The site on this GntR family transcriptional regulator from Actinomycetes is chemically mixed. Its helices present acidic and amide side chains beside small aliphatic patches and exposed arginine, so a nanobody must cover nonpolar surface while satisfying the polar groups around it.

Target sequence: MFDDTRPIFLQLADRVANDVLRGVYEEEQQVPSTNELAAYLRINPATAGKALNRLVDAGVLYKKRGIGMFVSTGAKALIADERQQAFVDRYVVPLIAEAGTLGLSTPDIVRLIEQKAKESAQ

Starting nanobody: QVQLQESGGGLVQAGGSLRLSCAASGSISRSYLRGWYRQAPGKEREFVAGIFSLGNTAYADSVKGRFTISRDNAKNTVYLQMNSLKPEDTAVYYCAVRNINLLSDYDDEDLFKIYWGQGTQVTVSS

Backbone model:
């Protein structure tokens, strides 16, 4: 479930963010409480709390006093934008650098992408 | 350190339009939300509209179809075009910049810092 390479609270925050991005939690929907998540995942409640508070600080969640935590309006777009930025950094930037080494222009890259995308749809 | 300067508020009749501007100075995180919140008397501050680093946008349901957020990166400015204004849109409108570093492995207090403008009054008369 959780691996040993990263703190559990970061992995949990990522899982909740992924659930928001995929629509498991809709915007303005109440999410499980700290205690409910801790019990379900069998983790320390302090760790679950740290994960949820990180998402509140990021603007993914907000608190209603005495009620619980809810998915913020705009949370899906927030997560999508950051994931798209990571995609650009991980794949697009290195692609452009290597294409430059190979003498491929930006139009050449676009044509190759379109060709390979068409092949994958077959 | 981000400083925000709002402009464009005022008094307008119901059905009218206003355009708010928010110029920013200082260093903004690579990943951010720039947007607008509003606060009516006796109510909590609520999200209105936002534009993210790569141009994704979000709107509160109450303003969808009437408000449009946009930006001019050369002027480091975000705009809120408010059309078909209603008396319930009356509020102080605050621009904001929120740092968004959700994928960071660090736990730093500045990861999600919010910078607020001073606010501009929008009044919609019936």
């Amino acid at each position: 479930m959780f691996d040993d390479t990263r703190p559990i609270f970061l992995q949990l925050a990522d899982r909740v963010a992924n659930d928001v991005l995929r629509g498991v939690y809709e915007e303005e929907q109440q999410v499980p409480s700290t205690n409910e998540l801790a019990a379900y995942l069998r983790i320390n409640p302090a760790t679950a709390g740290k994960a949820l508070n990180r998402l509140v600080d990021a603007g993914v969640l907000y608190k209603k006093r005495g009620i619980g935590m809810f998915v913020s309006t705009g949370a899906k777009a927030l997560i999508a934008d950051e994931r798209q930025q990571a995609f650009v950094d991980r794949y697009v930037v290195p692609l452009i650098a290597e294409a430059g080494t190979l003498g491929l222009s930006t139009p050449d890259i676009v044509r190759l992408i379109e060709q390979k995308a068409k092949e994958s749809a077959q | 350190q981000v400083q925000l300067q709002e402009s464009g508020g005022g008094l307008v009749q119901a059905g009218g339009s206003l355009r708010l501007s928010c110029a920013a100075s200082g260093s903004i995180s690579r990943s951010y939300l720039r947007g607008w919140y509003r606060q009516a008397p006796g109510k909590e501050r609520e999200f209105v509209a936002g534009i993210f680093s790569l141009g994704n946008t979000a709107y509160a349901d109450s303003v969808k179809g009437r408000f449009t957020i946009s930006r001019d990166n050369a002027k480091n400015t975000v705009y809120l075009q408010m059309n078909s204004l209603k008396p319930e849109d009356t509020a102080v409108y605050y621009c904001a910049v929120r740092n968004i570093n959700l994928l960071s492995d660090y736990d730093d207090e500045d990861l999600f810092k919010i910078y607020w403008g001073q606010g501009t009054q929008v009044t919609v008369s019936s």

Numbering is sequential along each chain, with no antibody scheme applied, and every substitution is in the binder. All structures are modeled, and each binding label is a prediction from the computed interface, not a measurement.

At the start, binder CDR2 lies against target A77, L78, D81, Q84 and Q85, while CDR1 reaches target D89. CDR3 spreads from target R6 and L10 across R54, D57 and A58 to E82.

Y to L at position 106, in CDR3, leaves predicted binding essentially unchanged. Both residues hydrogen-bond to target R54 through the backbone, a contact that needs no aromatic ring. The starting design remains the running best.

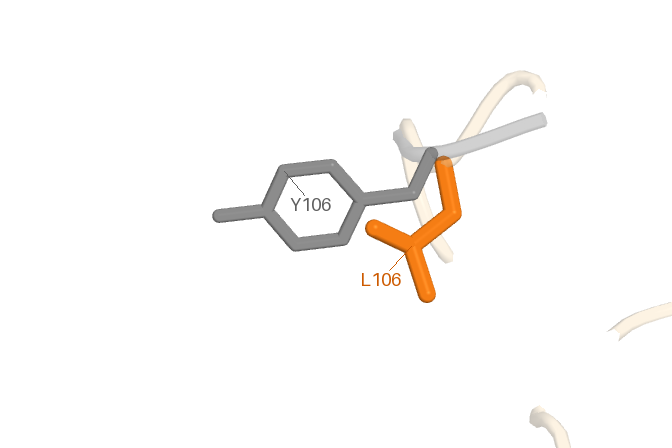
Y to L at position 106, with no target residue near enough to draw; close-ups show old side chains in gray, new ones in orange and target residues in blue. Only one of the repeated predictions is pictured each time, with dashes for its possible hydrogen bonds; some don't hold up in repeat predictions, and the text doesn't count them.

S to V at position 31 in CDR1, together with F to S at position 112 in CDR3, gives a large predicted loss. Binder S31 has no steady contact, whereas F112 rests on target R54, D57 and A58. The variant cannot be placed reliably. Losing the ring is a plausible cause, but the two substitutions are not separated.

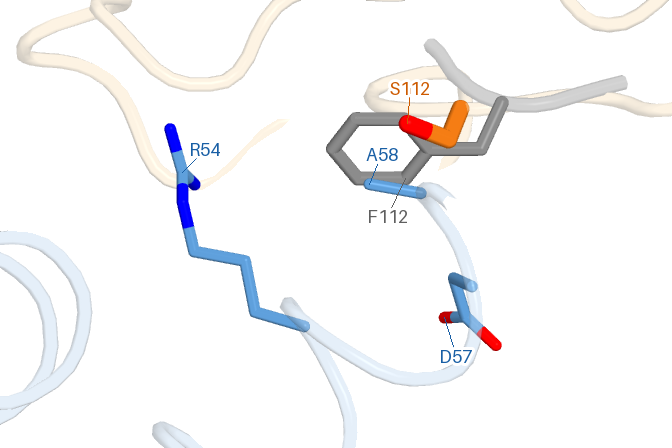
F to S at position 112, with target R54, D57 and A58.

F to N at position 112, alone, is disfavored by the calculation, and again the pose is uncertain. A phenyl ring can cover the methyl of target A58 and the aliphatic stem of R54. A small polar side chain, whether N or S, probably cannot supply that cover.

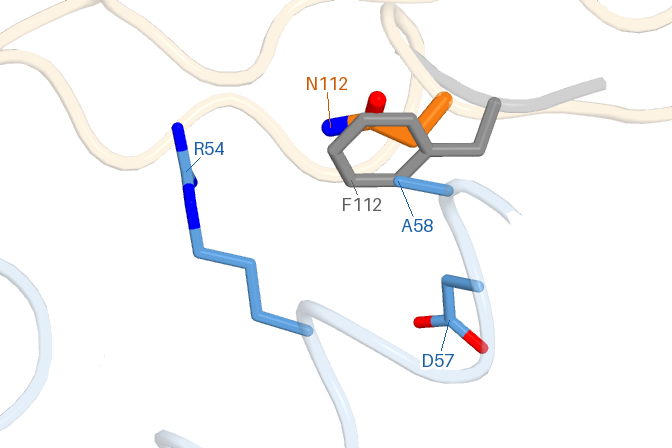
F to N at position 112, beside target R54, D57 and A58.

S to A at position 53, in CDR2, is predicted to be advantageous. The backbone hydrogen bond to target D81 survives removal of the hydroxyl, and binder S31 gains a hydrogen bond to target E82. The benefit may therefore be indirect, through a small adjustment of neighboring loops. This variant becomes the running best.

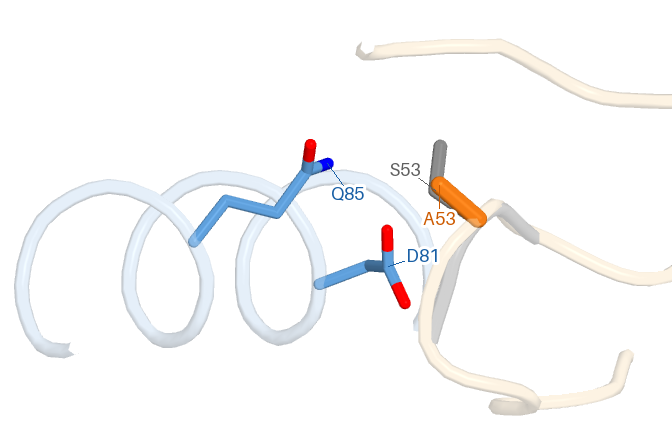
S to A at position 53, near target D81 and Q85.

Next door, L to S at position 54 is predicted to be severely damaging. Binder L54 hydrogen-bonds to target D81 through its backbone and lays its side chain against D81, Q84 and Q85. With serine, no dependable pose emerges. These polar target residues have methylene stems, which serine is likely too short and too polar to cover.

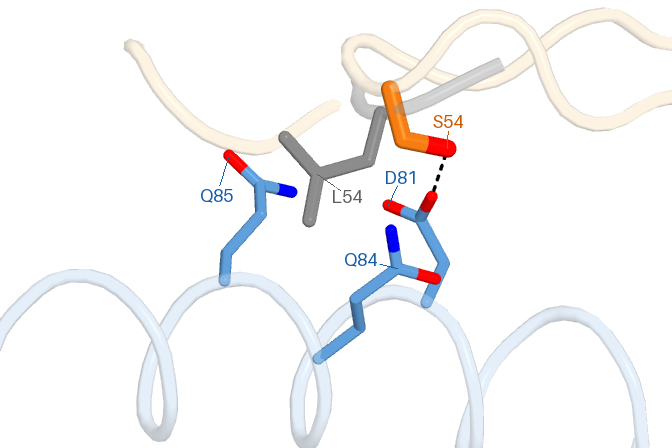
L to S at position 54, with target D81, Q84 and Q85.

R to K at position 98, in CDR3, brings a predicted gain. Each residue donates a hydrogen bond to the backbone of target D57 and touches A58. The compact ammonium group may fit this spot more easily than guanidinium, though the unchanged contacts do not explain the difference. Binder K98 joins A53 in the running best.

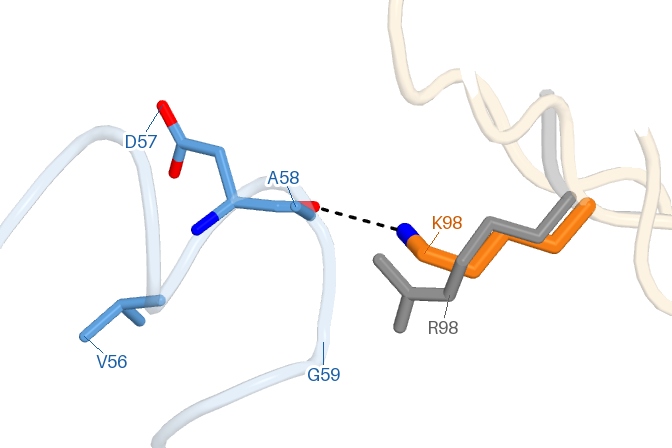
R to K at position 98, with target V56, D57, A58 and G59.

F to E at position 52 in CDR2, paired with L to P at position 111 in CDR3, is strongly disfavored by the calculation. Binder F52 sits on target A77, L78 and D81, while L111 only grazes target R54. The variant has no trustworthy pose. Glutamate would put a negative charge on nonpolar surface beside an aspartate, and proline could distort CDR3, so either may be responsible.

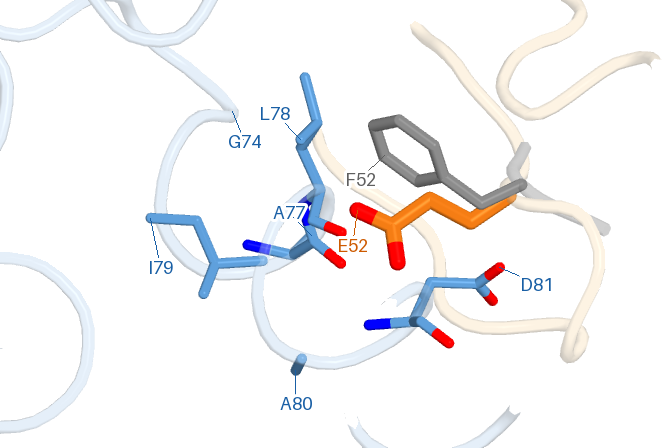
F to E at position 52, with the variant laid onto the earlier design's pose and target G74, A77, L78, I79, A80 and D81 drawn.

Y to N at position 32, in CDR1, is predicted to be tolerated, with no clear change. Neither residue makes a steady contact with the target, so the ring seems dispensable. The running best keeps its tyrosine.

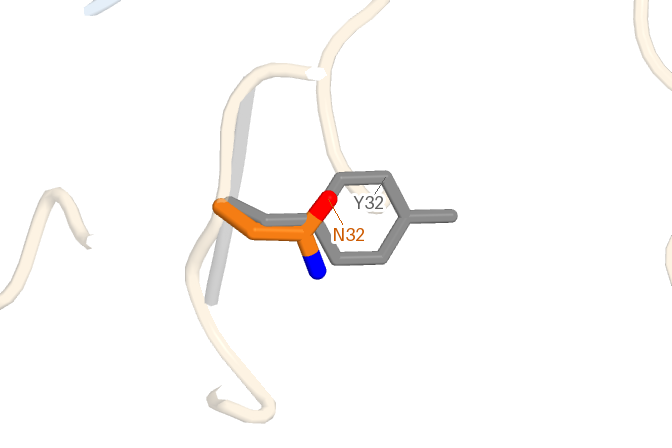
Y to N at position 32, with no target residue close enough to show.

A to S at position 53, with Y to D at position 106, comes out about level in the calculation. Position 53 keeps its backbone bond to target D81. Binder Y106 only brushes target R54 in the running best, whereas D106 makes a backbone hydrogen bond to it. That bond might offset the return to serine, or alanine's advantage may depend on context. Neither substitution is kept.

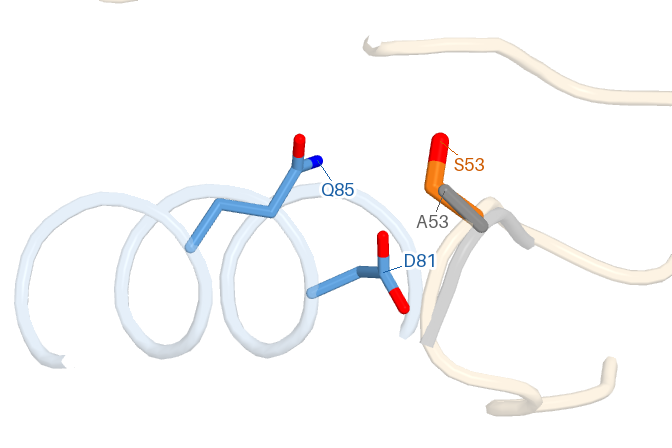
A to S at position 53, beside target D81 and Q85.

Y to N at position 32, now combined with L to M at position 54, is favored by the calculation. Binder N32 still has no steady contact, and M54 retains leucine's backbone bond to target D81 and its packing against D81, Q84 and Q85. Since N32 alone is neutral on the same background, methionine is the likely contributor. Its longer, flexible chain may follow the helix surface more closely. Both substitutions enter the running best.

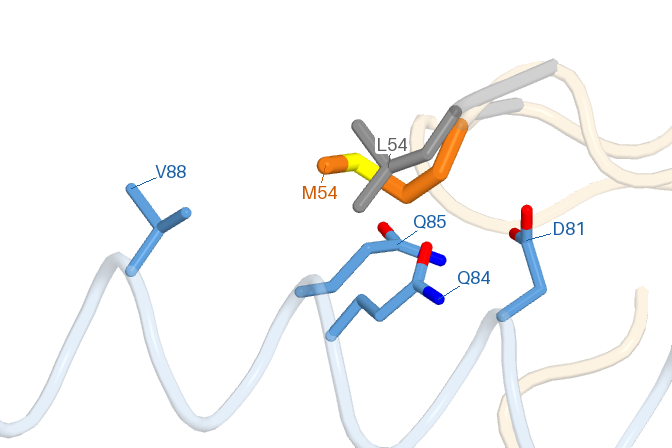
L to M at position 54, with target D81, Q84, Q85 and V88.

R to I at position 30 in CDR1 and D to N at position 105 in CDR3 together produce a predicted loss. Binder R30 gives up its salt bridge with target D89, and I30 hardly reaches Q85. Binder D105 pairs with target R6 and rests on L10, but N105 only skims them. The bond from binder S31 to target E82 also disappears. Charge pairing probably matters, although neither bridge is tested alone.

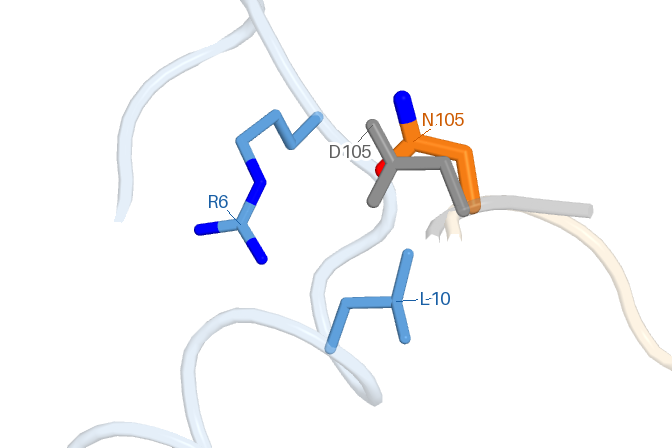
D to N at position 105, with target R6 and L10.

I to L at position 100, in CDR3, makes no appreciable predicted difference. Isoleucine contacts target L78 and E82, and leucine keeps only L78, suggesting that the E82 contact is not essential. Isoleucine stays.

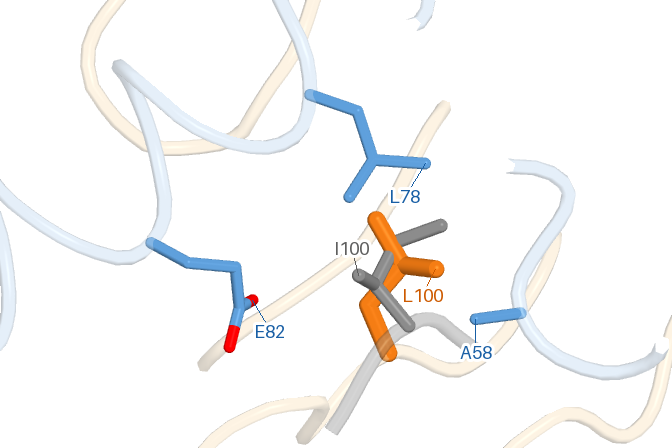
I to L at position 100, near target A58, L78 and E82.

S to L at position 31 is predicted to be damaging. In the running best, binder S31 hydrogen-bonds to target E82 and Q85, whereas L31 holds no steady contact. A small hydroxyl suits a carboxylate and an amide, and leucine's side chain can bond to neither, which likely explains the result.

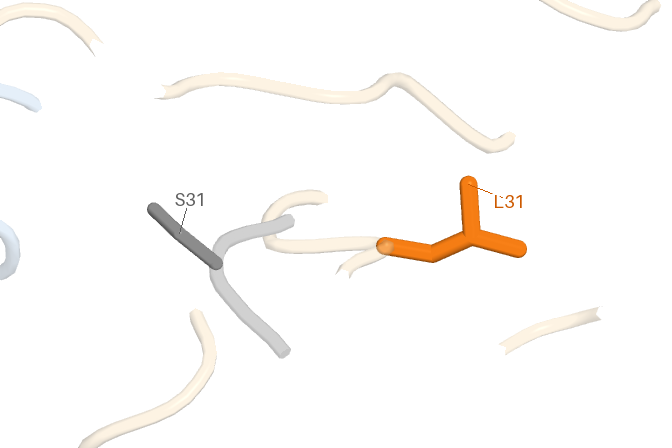
S to L at position 31, with the old binder laid onto the new pose and no target residue near enough to draw.

The calculation disfavors S to N at position 31 combined with M to L at position 54. Binder N31 keeps the bond to target Q85 but not to E82, while L54 makes the same contacts as methionine. Binder I100 and L102 stop packing against target E82. New contacts, from binder R30 to target Q85 and from the binder L103 backbone to target E82, apparently do not compensate. Either substitution could contribute.

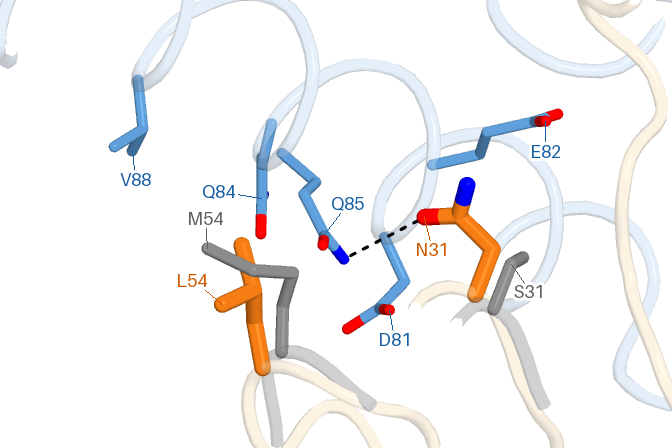
M to L at position 54 and S to N at position 31, with target D81, E82, Q84, Q85 and V88.

T to E at position 57, in CDR2, is predicted to be neutral. Both side chains make only glancing contact with target A77, so the added charge probably stays in solvent. The running best is unchanged.

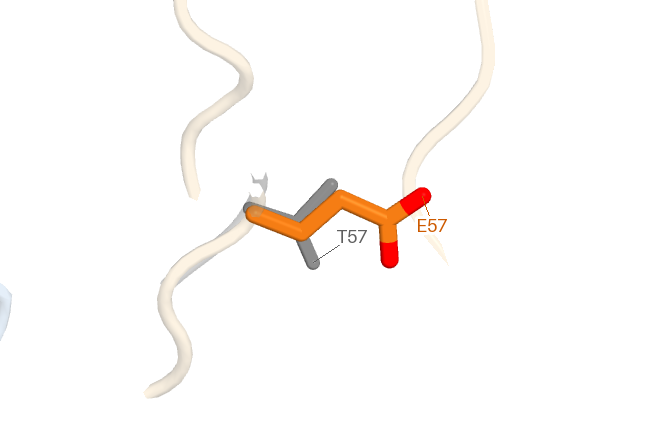
T to E at position 57, with no target residue within drawing range.

I to V at position 100 is predicted to be tolerated, without a clear gain. Valine preserves the packing against target L78 and E82, and binder L103 adds a backbone hydrogen bond to E82. The position appears to accept several aliphatic shapes, and isoleucine is retained.

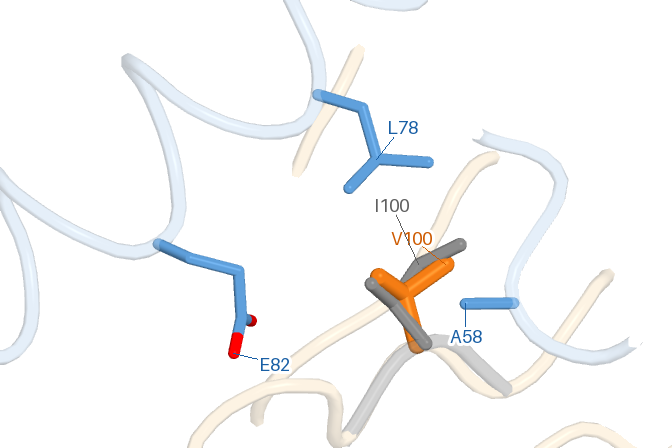
I to V at position 100, with target A58, L78 and E82.

The best design overall carries Y to N at position 32, S to A at position 53, L to M at position 54 and R to K at position 98. It shows a large predicted gain over the start, and its interface is modeled with confidence.

Final nanobody: QVQLQESGGGLVQAGGSLRLSCAASGSISRSNLRGWYRQAPGKEREFVAGIFAMGNTAYADSVKGRFTISRDNAKNTVYLQMNSLKPEDTAVYYCAVKNINLLSDYDDEDLFKIYWGQGTQVTVSS

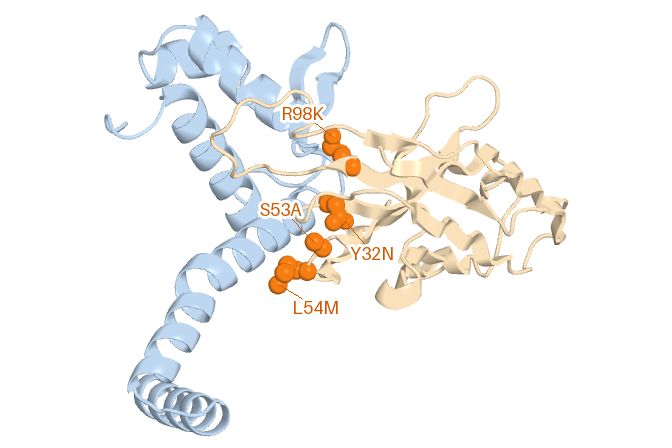
The final complex, with the target in pale blue, the binder in pale orange and side chains that differ from the start as orange spheres.

For this target, the predictions favor nonpolar cover framed by well-placed polar groups. Binder position 54 does best with a long hydrophobic chain, apparently methionine, over target D81, Q84 and Q85. Position 112 favors phenylalanine over target R54, D57 and A58. Serine at position 31 serves target E82 and Q85, lysine at position 98 meets the target D57 backbone, and alanine at position 53 is a reasonable, if context-dependent, choice.

Binder F52 on target A77 and L78 looks worth keeping, as do the salt bridges from binder R30 to target D89 and binder D105 to target R6, though that evidence comes from paired substitutions. Binder positions 32, 57 and 106 accept the changes tried, and position 100 takes I, L or V. The calculations argue against small polar residues at positions 54 and 112, leucine at position 31, removing both salt bridges together, and combining glutamate at position 52 with proline at position 111.